Scientist: The surface this antibody Fv covers combines a helix bearing aromatic and acidic side chains with neighboring strands and loops. It belongs to a bacterial polymerase nucleotidyl transferase domain-containing protein.

The target sequence is: MIYTKTEILSKLSELKPVLYKEYSVKKIGLFGSYSDDSNTIDSDIDILIELEKPIGWKFFSLELYLEKIFNKKIDLVTKNALKEQIRDDILNQVDFV

The starting binder is: VH: QVQLQESGPGLVKPSETLSLTCTVSGFSRSYPYIHWVRQAPGKGLEWLGVIFEGGSTKYNTPFTSRLTISVDTSKNQFSLKLSSVTAADTAVYYCARFKARTLDHWGQGTLVTVSS VL: EIVLTQSPDFQSVTPKEKVTITCRASQSVSDYLHWYQQKPDQSPKLLIKHVSTLQSGIPSRFSGSGSGTDFTLTINSLEAEDAATYYCQQSYSQPLTFGQGTKLEIK

Structure prediction before any mutation:
Amino acid sequence: MIYTKTEILSKLSELKPVLYKEYSVKKIGLFGSYSDDSNTIDSDIDILIELEKPIGWKFFSLELYLEKIFNKKIDLVTKNALKEQIRDDILNQVDFV
Amino acid sequence: QVQLQESGPGLVKPSETLSLTCTVSGFSRSYPYIHWVRQAPGKGLEWLGVIFEGGSTKYNTPFTSRLTISVDTSKNQFSLKLSSVTAADTAVYYCARFKARTLDHWGQGTLVTVSS
Amino acid sequence: EIVLTQSPDFQSVTPKEKVTITCRASQSVSDYLHWYQQKPDQSPKLLIKHVSTLQSGIPSRFSGSGSGTDFTLTINSLEAEDAATYYCQQSYSQPLTFGQGTKLEIK
Repeated sequence: MIYTKTEILSKLSELKPVLYKEYSVKKIGLFGSYSDDSNTIDSDIDILIELEKPIGWKFFSLELYLEKIFNKKIDLVTKNALKEQIRDDILNQVDFV
Repeated sequence: QVQLQESGPGLVKPSETLSLTCTVSGFSRSYPYIHWVRQAPGKGLEWLGVIFEGGSTKYNTPFTSRLTISVDTSKNQFSLKLSSVTAADTAVYYCARFKARTLDHWGQGTLVTVSS
Repeated sequence: EIVLTQSPDFQSVTPKEKVTITCRASQSVSDYLHWYQQKPDQSPKLLIKHVSTLQSGIPSRFSGSGSGTDFTLTINSLEAEDAATYYCQQSYSQPLTFGQGTKLEIK
């Protein structure tokens, strides 16, 4: 089970080729409580992705894939779903791999 | 802090189109995407469908020919249209936020009655 | 489509009793099984997410357990305000489906 920021980022970096090929993930990064070390044992892992194209139902498959890898619940967010007013602020704080 | 509010006419004539709006507010980080669920009087909950980022939709099988779900992000609104309604479509209609694989916030619901 | 079957359909209970509601899935839903409470004339409220995680603000007398196809909601020491209909729901695959509901009445 991976709980540190560094461990999460290392694993995401290893997954990038699969994420690109199978899920059209162009960029992926960590934000939220695991990124700023405010996480608790019940915290979801907040992950931001940028997609090359919309993937519809594969989004669920991607969530499930990441949850199996980390053995934790994943809160998966796309760049385009971010509020316009805070998008740049969050993108500046996201730890991309 | 997310708030969802369903709105639309409470009465629809048979064979016409039921049209509802869900207005979303109070979100802090990301635009929430919602699912539609209904509940006939005295009955259980029935999932209707969803629209994904990018515009693709998924509808529950009985509704695939009659249901249209759409979104207007500039107005923070989701819409549901159900065509060719009958008395069997009388229900309370809910929109609910889907996040982390759960429906964690629900609107208060709006009753739609289909009456002749 | 994954069918969720709850048991019992309804139960009349006295305060302070322990109540157990079961939910059986027609195929594995892993741990994507959630429980909702719906009081008369109200919308459903999320009680327990992912089998056993209590939603914020839910009293600790509620608990959930199970895996795969067999799940249980437990209410320890029932209180009068717990009179409601309870639904299990799976989000493993679409269409999302709910159990038929379990109505709890006091006394």

Colleague: Residues marked heavy or light are the binder's, the rest are the target's, and numbering is sequential along each chain. All structures and binding changes here are computed, not measured. Each round mutates the parent, the best design so far.

Scientist: Is heavy Arg29→His bad news for binding?

Colleague: No, good news: predicted binding rises, and this becomes the parent. In CDR-H1, arginine forms salt bridges with Asp46 and Asp75. Histidine trades them for a hydrogen bond to Asp75, still lying against Phe31 and Ile86 and keeping the backbone bond with Lys83. Elsewhere, heavy Arg101 gains Leu64 and heavy Glu53 loses its hydrogen bond to Thr78. A compact polar ring may suit this partly hydrophobic site.

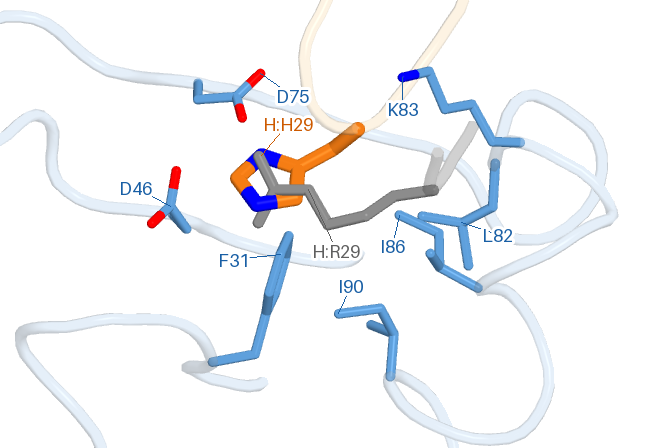
Heavy Arg29→His near Phe31, Asp46, Asp75 and Ile86, with the old side chain gray, the new one orange and target residues blue. Here and below, any dashes link polar atoms that lie close in one sampled model; the text goes by what most predictions agree on, which may be fewer bonds.

Scientist: Would heavy Glu53→Gly make the binder better?

Colleague: Probably not; it looks far worse in the prediction. This CDR-H2 glutamate rests against Thr78, and with glycine the binder cannot be placed reliably. Losing the side chain or loosening the loop could be responsible.

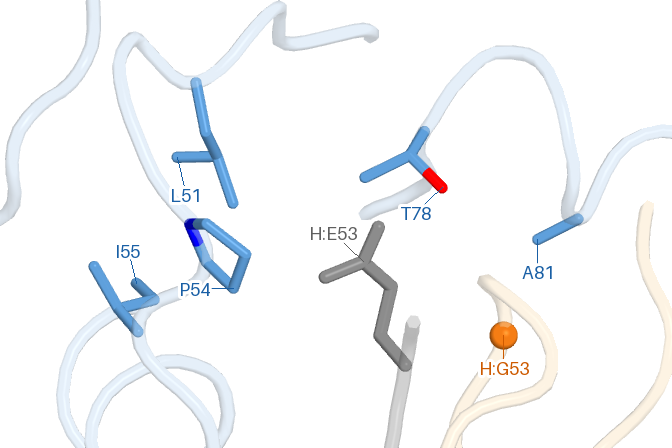
Heavy Glu53→Gly near Leu51, Thr78 and Ala81.

Scientist: What is your best estimate: does heavy Ala100→Lys strengthen, weaken or preserve binding?

Colleague: Preserves it, by this estimate, so the parent stays. In CDR-H3, lysine keeps alanine's backbone bond to Glu63 and contact with Leu64, adding a salt bridge to Glu67 and a hydrogen bond to the Ile74 backbone. But heavy Lys99 gives up its own bond to Ile74 and pairs with Asp75, while heavy His29 loses Ile86. The gains and losses may cancel.

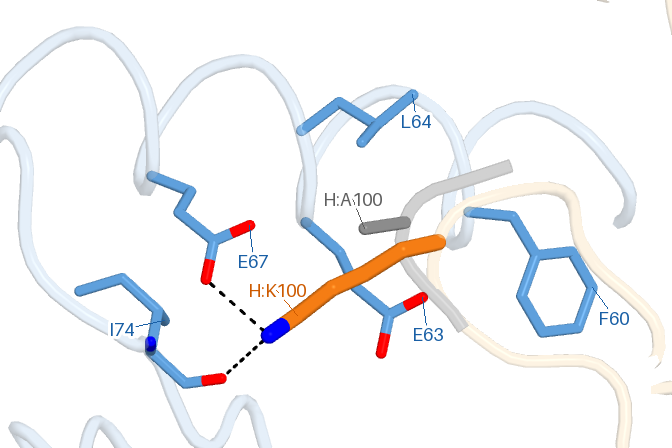
Heavy Ala100→Lys beside Glu63, Leu64, Glu67 and Ile74.

Scientist: Suppose heavy Tyr33→Val is introduced. What happens to binding?

Colleague: It is predicted to weaken. The CDR-H1 tyrosine lies against Phe59 and Phe60, whereas valine reaches only Phe60. Heavy Phe52 also loses Gly56 and heavy Arg101 loses Leu64, which new contacts from heavy Glu53 apparently cannot offset. Valine seems too short to span the aromatic pair.

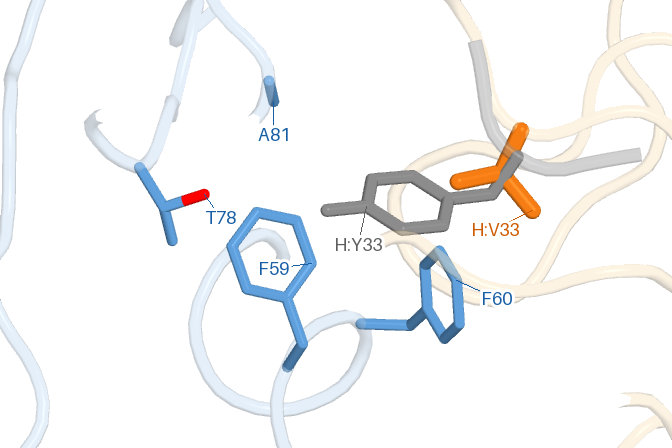
Heavy Tyr33→Val beside Phe59 and Phe60.

Scientist: Does heavy Glu53→Met weaken or strengthen the association?

Colleague: Weakens it, as modelled. Methionine leaves Thr78 for Asn80 and Ala81, and heavy Arg101 loses Leu64. Since glycine also does poorly, I infer that this position favors a polar side chain able to reach Thr78.

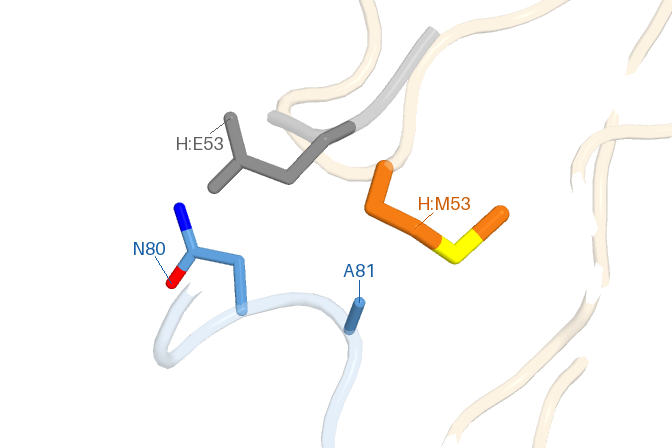
Heavy Glu53→Met near Asn80 and Ala81, with the old binder laid onto the new pose.

Scientist: Does heavy His29→Trp + heavy Ala100→Phe + heavy Arg101→Thr hold the target more tightly?

Colleague: Seemingly not; its predicted grip loosens. Tryptophan extends to Ile90 but drops the hydrogen bond to Asp75, and phenylalanine meets Lys73 and Ile74 instead of Leu64. In CDR-H3, heavy Arg101 covers Trp57, Phe60, Ser61 and Leu64, while threonine retains only Phe60. These losses could all matter, but none of the mutations can be blamed alone.

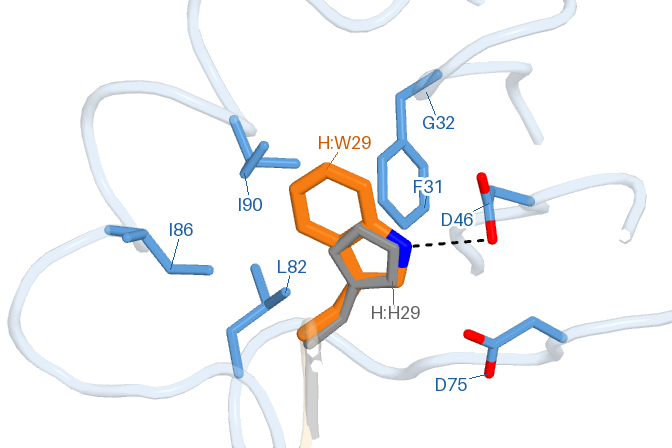
Heavy His29→Trp among Phe31, Asp75, Ile86 and Ile90.

Scientist: Is light His50→Met bad news for binding?

Colleague: No, the prediction is neutral, and histidine stays. Either side chain at this CDR-L2 position touches Leu64, so the ring seems dispensable. A new salt bridge between light Lys49 and Glu67 brings no evident benefit.

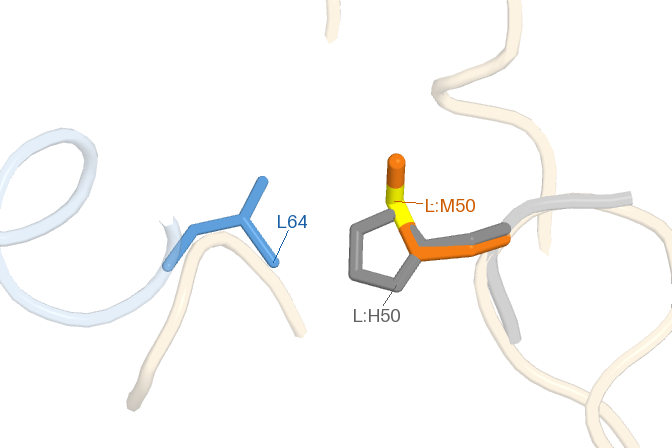
Light His50→Met beside Leu64.

Scientist: Would heavy Phe27→Leu improve the binder?

Colleague: Probably not; predicted binding is worse. This CDR-H1 phenylalanine leans on Lys83 and hydrogen-bonds to it through the backbone. Leucine makes no lasting target contact, and neighboring heavy Ser28 loses its backbone bond to Lys83 too. The ring may hold this stretch of loop in position, which would explain how a side-chain change costs backbone bonds.

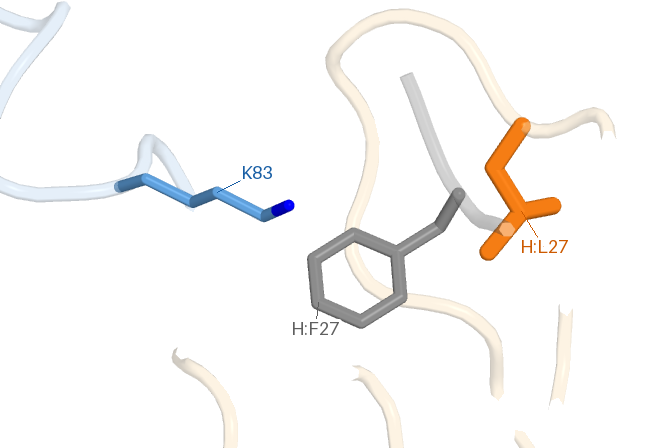
Heavy Phe27→Leu beside Lys83.

Scientist: By your estimate, does heavy Ser30→Lys + heavy Phe52→Pro + heavy Arg101→Pro strengthen, weaken or preserve binding?

Colleague: Weakens it greatly, by this estimate. In the parent, heavy Ser30 sits against Val77 and Ala81, while heavy Phe52 and heavy Arg101 both cover Trp57 and Phe60. The variant has no dependable modelled placement. Prolines can distort loops and lysine may crowd a small site, but with all three heavy loops changed, the cause is unresolved.

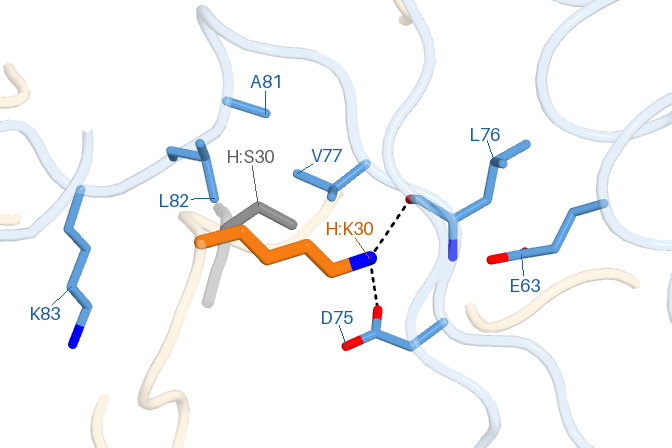
Heavy Ser30→Lys near Asp75, Val77 and Ala81.

Scientist: Suppose the mutation is heavy Tyr33→Met. What happens?

Colleague: Binding is expected to weaken. Like valine, methionine keeps Phe60 but loses Phe59, and heavy Arg101 again loses Leu64. A longer hydrophobic chain is apparently not enough, which points to the value of tyrosine's broad, flat ring.

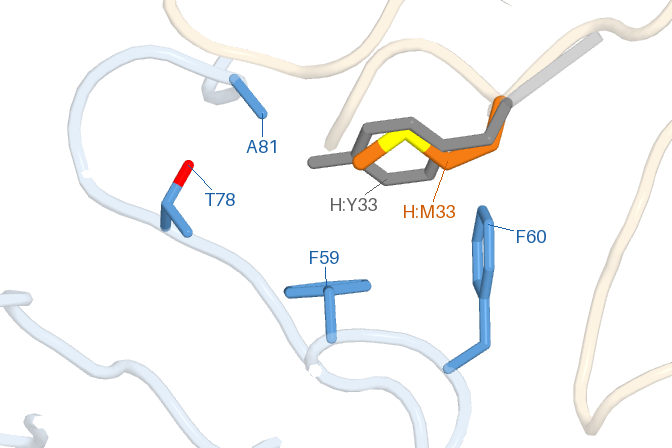
Heavy Tyr33→Met beside Phe59 and Phe60.

Scientist: Does light Tyr32→Trp weaken or strengthen the association?

Colleague: Weakens it sharply, in the prediction. Both rings at this CDR-L1 position contact Leu64, and heavy Lys99 even gains a salt bridge with Glu63. The extra bulk might be awkward, but the contacts do not explain the drop.

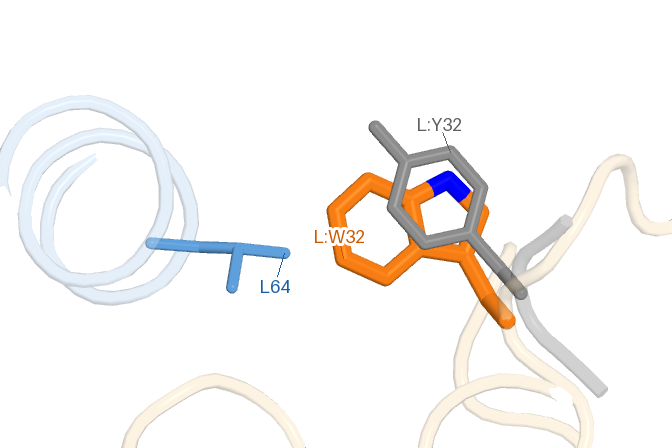
Light Tyr32→Trp beside Leu64.

Scientist: Does the heavy Arg101→Leu variant hold on more tightly?

Colleague: Seemingly yes; predicted binding improves, and it becomes the parent. Leucine gives up the hydrogen bond to Ser61 but still covers Trp57, Phe60, Ser61 and Leu64, and heavy Ala100 settles against Glu63. This helix face is largely hydrophobic, so leucine plausibly supplies the packing without the cost of partly burying a charge.

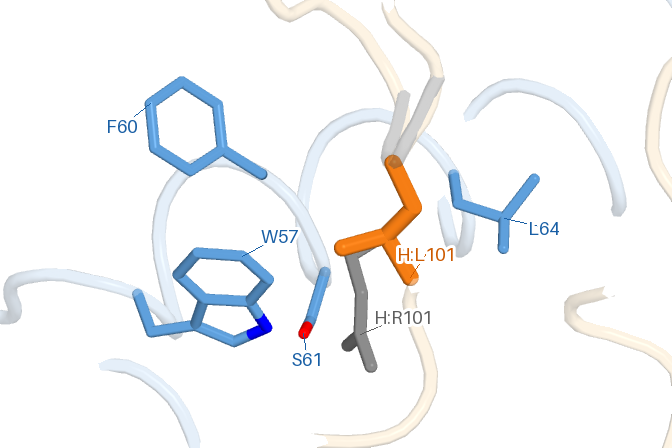
Heavy Arg101→Leu against Trp57, Phe60, Ser61 and Leu64.

Scientist: Is heavy Phe98→Leu + heavy Lys99→Arg + light Tyr32→Ile bad news?

Colleague: No, good news: computed binding rises, and all three carry forward. In CDR-H3, leucine keeps phenylalanine's contacts with Trp57 and Phe60. Arginine retains lysine's bond to the Ile74 backbone, adds a salt bridge with Glu67 and lies along Lys73. Isoleucine only grazes Leu64, where tyrosine sits firmly. Heavy Glu53 regains its hydrogen bond to Thr78, though heavy Arg97 now sits near the like-charged Lys73. Arginine's ability to bond in several directions is an appealing explanation, but no variant isolates it.

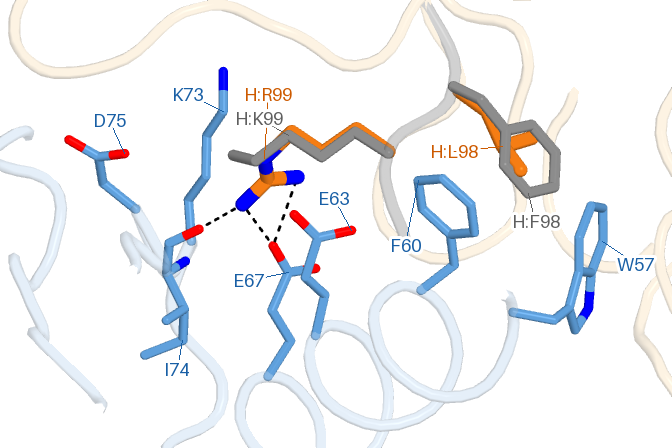
Heavy Lys99→Arg + heavy Phe98→Leu near Trp57, Phe60, Glu67, Lys73 and Ile74.

Scientist: Would light Gln94→Ser make the binder better?

Colleague: Probably not; predicted binding looks unchanged, and the parent stays. Both residues touch Trp57 from CDR-L3, suggesting that glutamine's length is unnecessary. Gains elsewhere, including a hydrogen bond from heavy Glu53 to Asn80, make no clear difference.

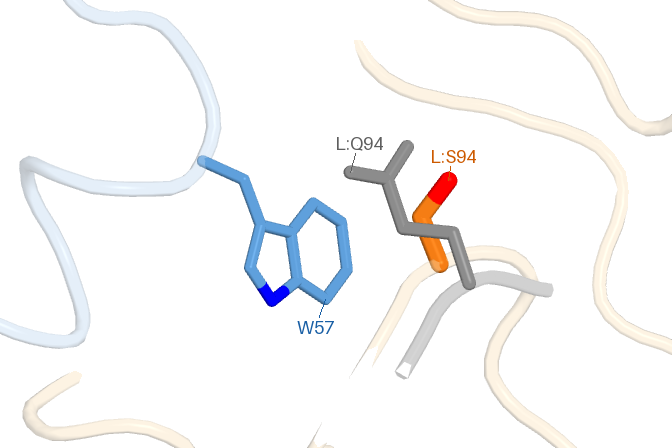
Light Gln94→Ser beside Trp57.

Scientist: What is your estimate for heavy Ser28→Pro: stronger, weaker or preserved binding?

Colleague: Preserved, by this estimate, so serine stays. Its backbone bond to Lys83 gives way to proline's glancing contact with Lys83 and Ile86. Nearby in CDR-H1, heavy Phe27 stops leaning on Lys83 and heavy Tyr31 loses its backbone bond with Ala81. The contacts do not show why these losses are tolerated.

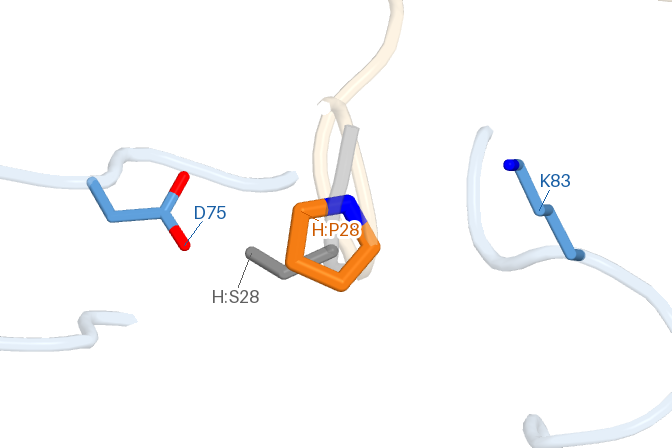
Heavy Ser28→Pro near Asp75 and Lys83.

Scientist: Suppose light Ser93→Thr is introduced. What happens to binding?

Colleague: Little change is predicted, and it is not kept. Neither residue at this CDR-L3 position stays in contact with the target, so the added methyl group presumably has nothing to engage.

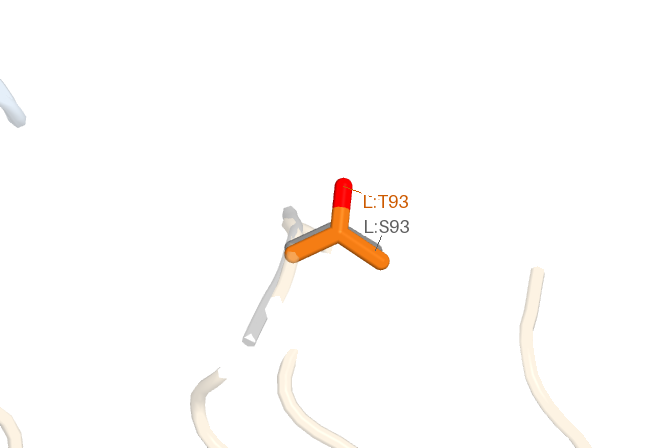
Light Ser93→Thr, with no target residue close enough to be drawn.

Scientist: Does light Ser30→Gly weaken or strengthen the association?

Colleague: Neither, as modelled, and the parent stays. This CDR-L1 position makes no persistent target contact before or after. Heavy Tyr33 does lose Phe59, a caution that this contact alone may not explain the tyrosine's advantage over valine and methionine.

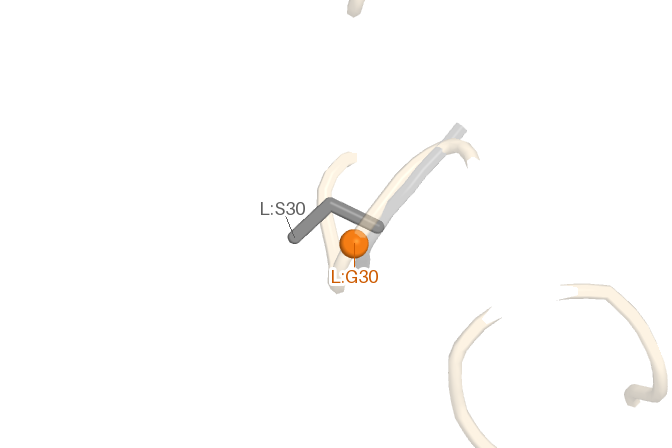
Light Ser30→Gly, with no target residue near enough to show.

Scientist: Which design comes out best overall?

Colleague: The one carrying heavy Arg29→His + heavy Phe98→Leu + heavy Lys99→Arg + heavy Arg101→Leu + light Tyr32→Ile. Its predicted binding is far better than the starting design's, and its interface is modelled with confidence.

Its sequence is: VH: QVQLQESGPGLVKPSETLSLTCTVSGFSHSYPYIHWVRQAPGKGLEWLGVIFEGGSTKYNTPFTSRLTISVDTSKNQFSLKLSSVTAADTAVYYCARLRALTLDHWGQGTLVTVSS VL: EIVLTQSPDFQSVTPKEKVTITCRASQSVSDILHWYQQKPDQSPKLLIKHVSTLQSGIPSRFSGSGSGTDFTLTINSLEAEDAATYYCQQSYSQPLTFGQGTKLEIK

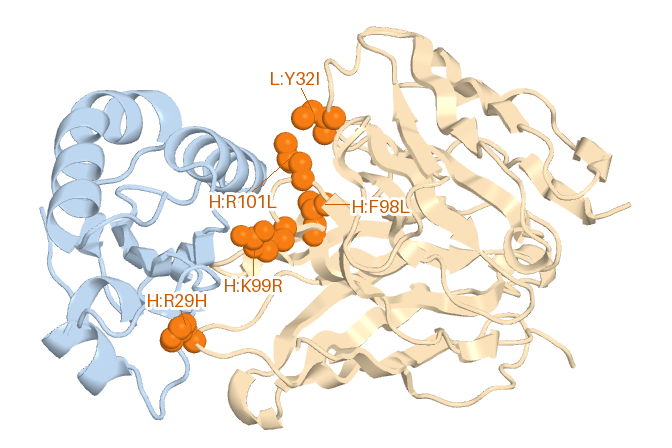
The whole final complex, with the target pale blue, the binder pale orange and side chains that differ from the start as orange spheres.

Scientist: So what does this target want from a binder?

Colleague: The predictions favor hydrophobic cover around Trp57, Phe59 and Phe60, supplied by the rings of heavy Tyr33 and heavy Phe52 and by heavy Leu98 and heavy Leu101. Beside that patch they favor well-placed polar groups: heavy His29 against Phe31 and Ile86 while bonding to Asp75, and heavy Glu53 at Thr78. Heavy Arg99, reaching Glu67 and Ile74, fits this picture, though its support comes from a combined change. Heavy Phe27 appears to support the backbone bonds between CDR-H1 and Lys83.

They disfavor trading the rings at heavy 27 and 33 for the nonaromatic side chains tried, glycine or methionine at heavy 53, tryptophan at light 32, and the combination placing prolines at heavy 52 and 101. Mutations at light 30, 50, 93 and 94 change little. Extra salt bridges do not reliably improve predicted binding; matching each side chain's shape and polarity to its patch seems to matter more.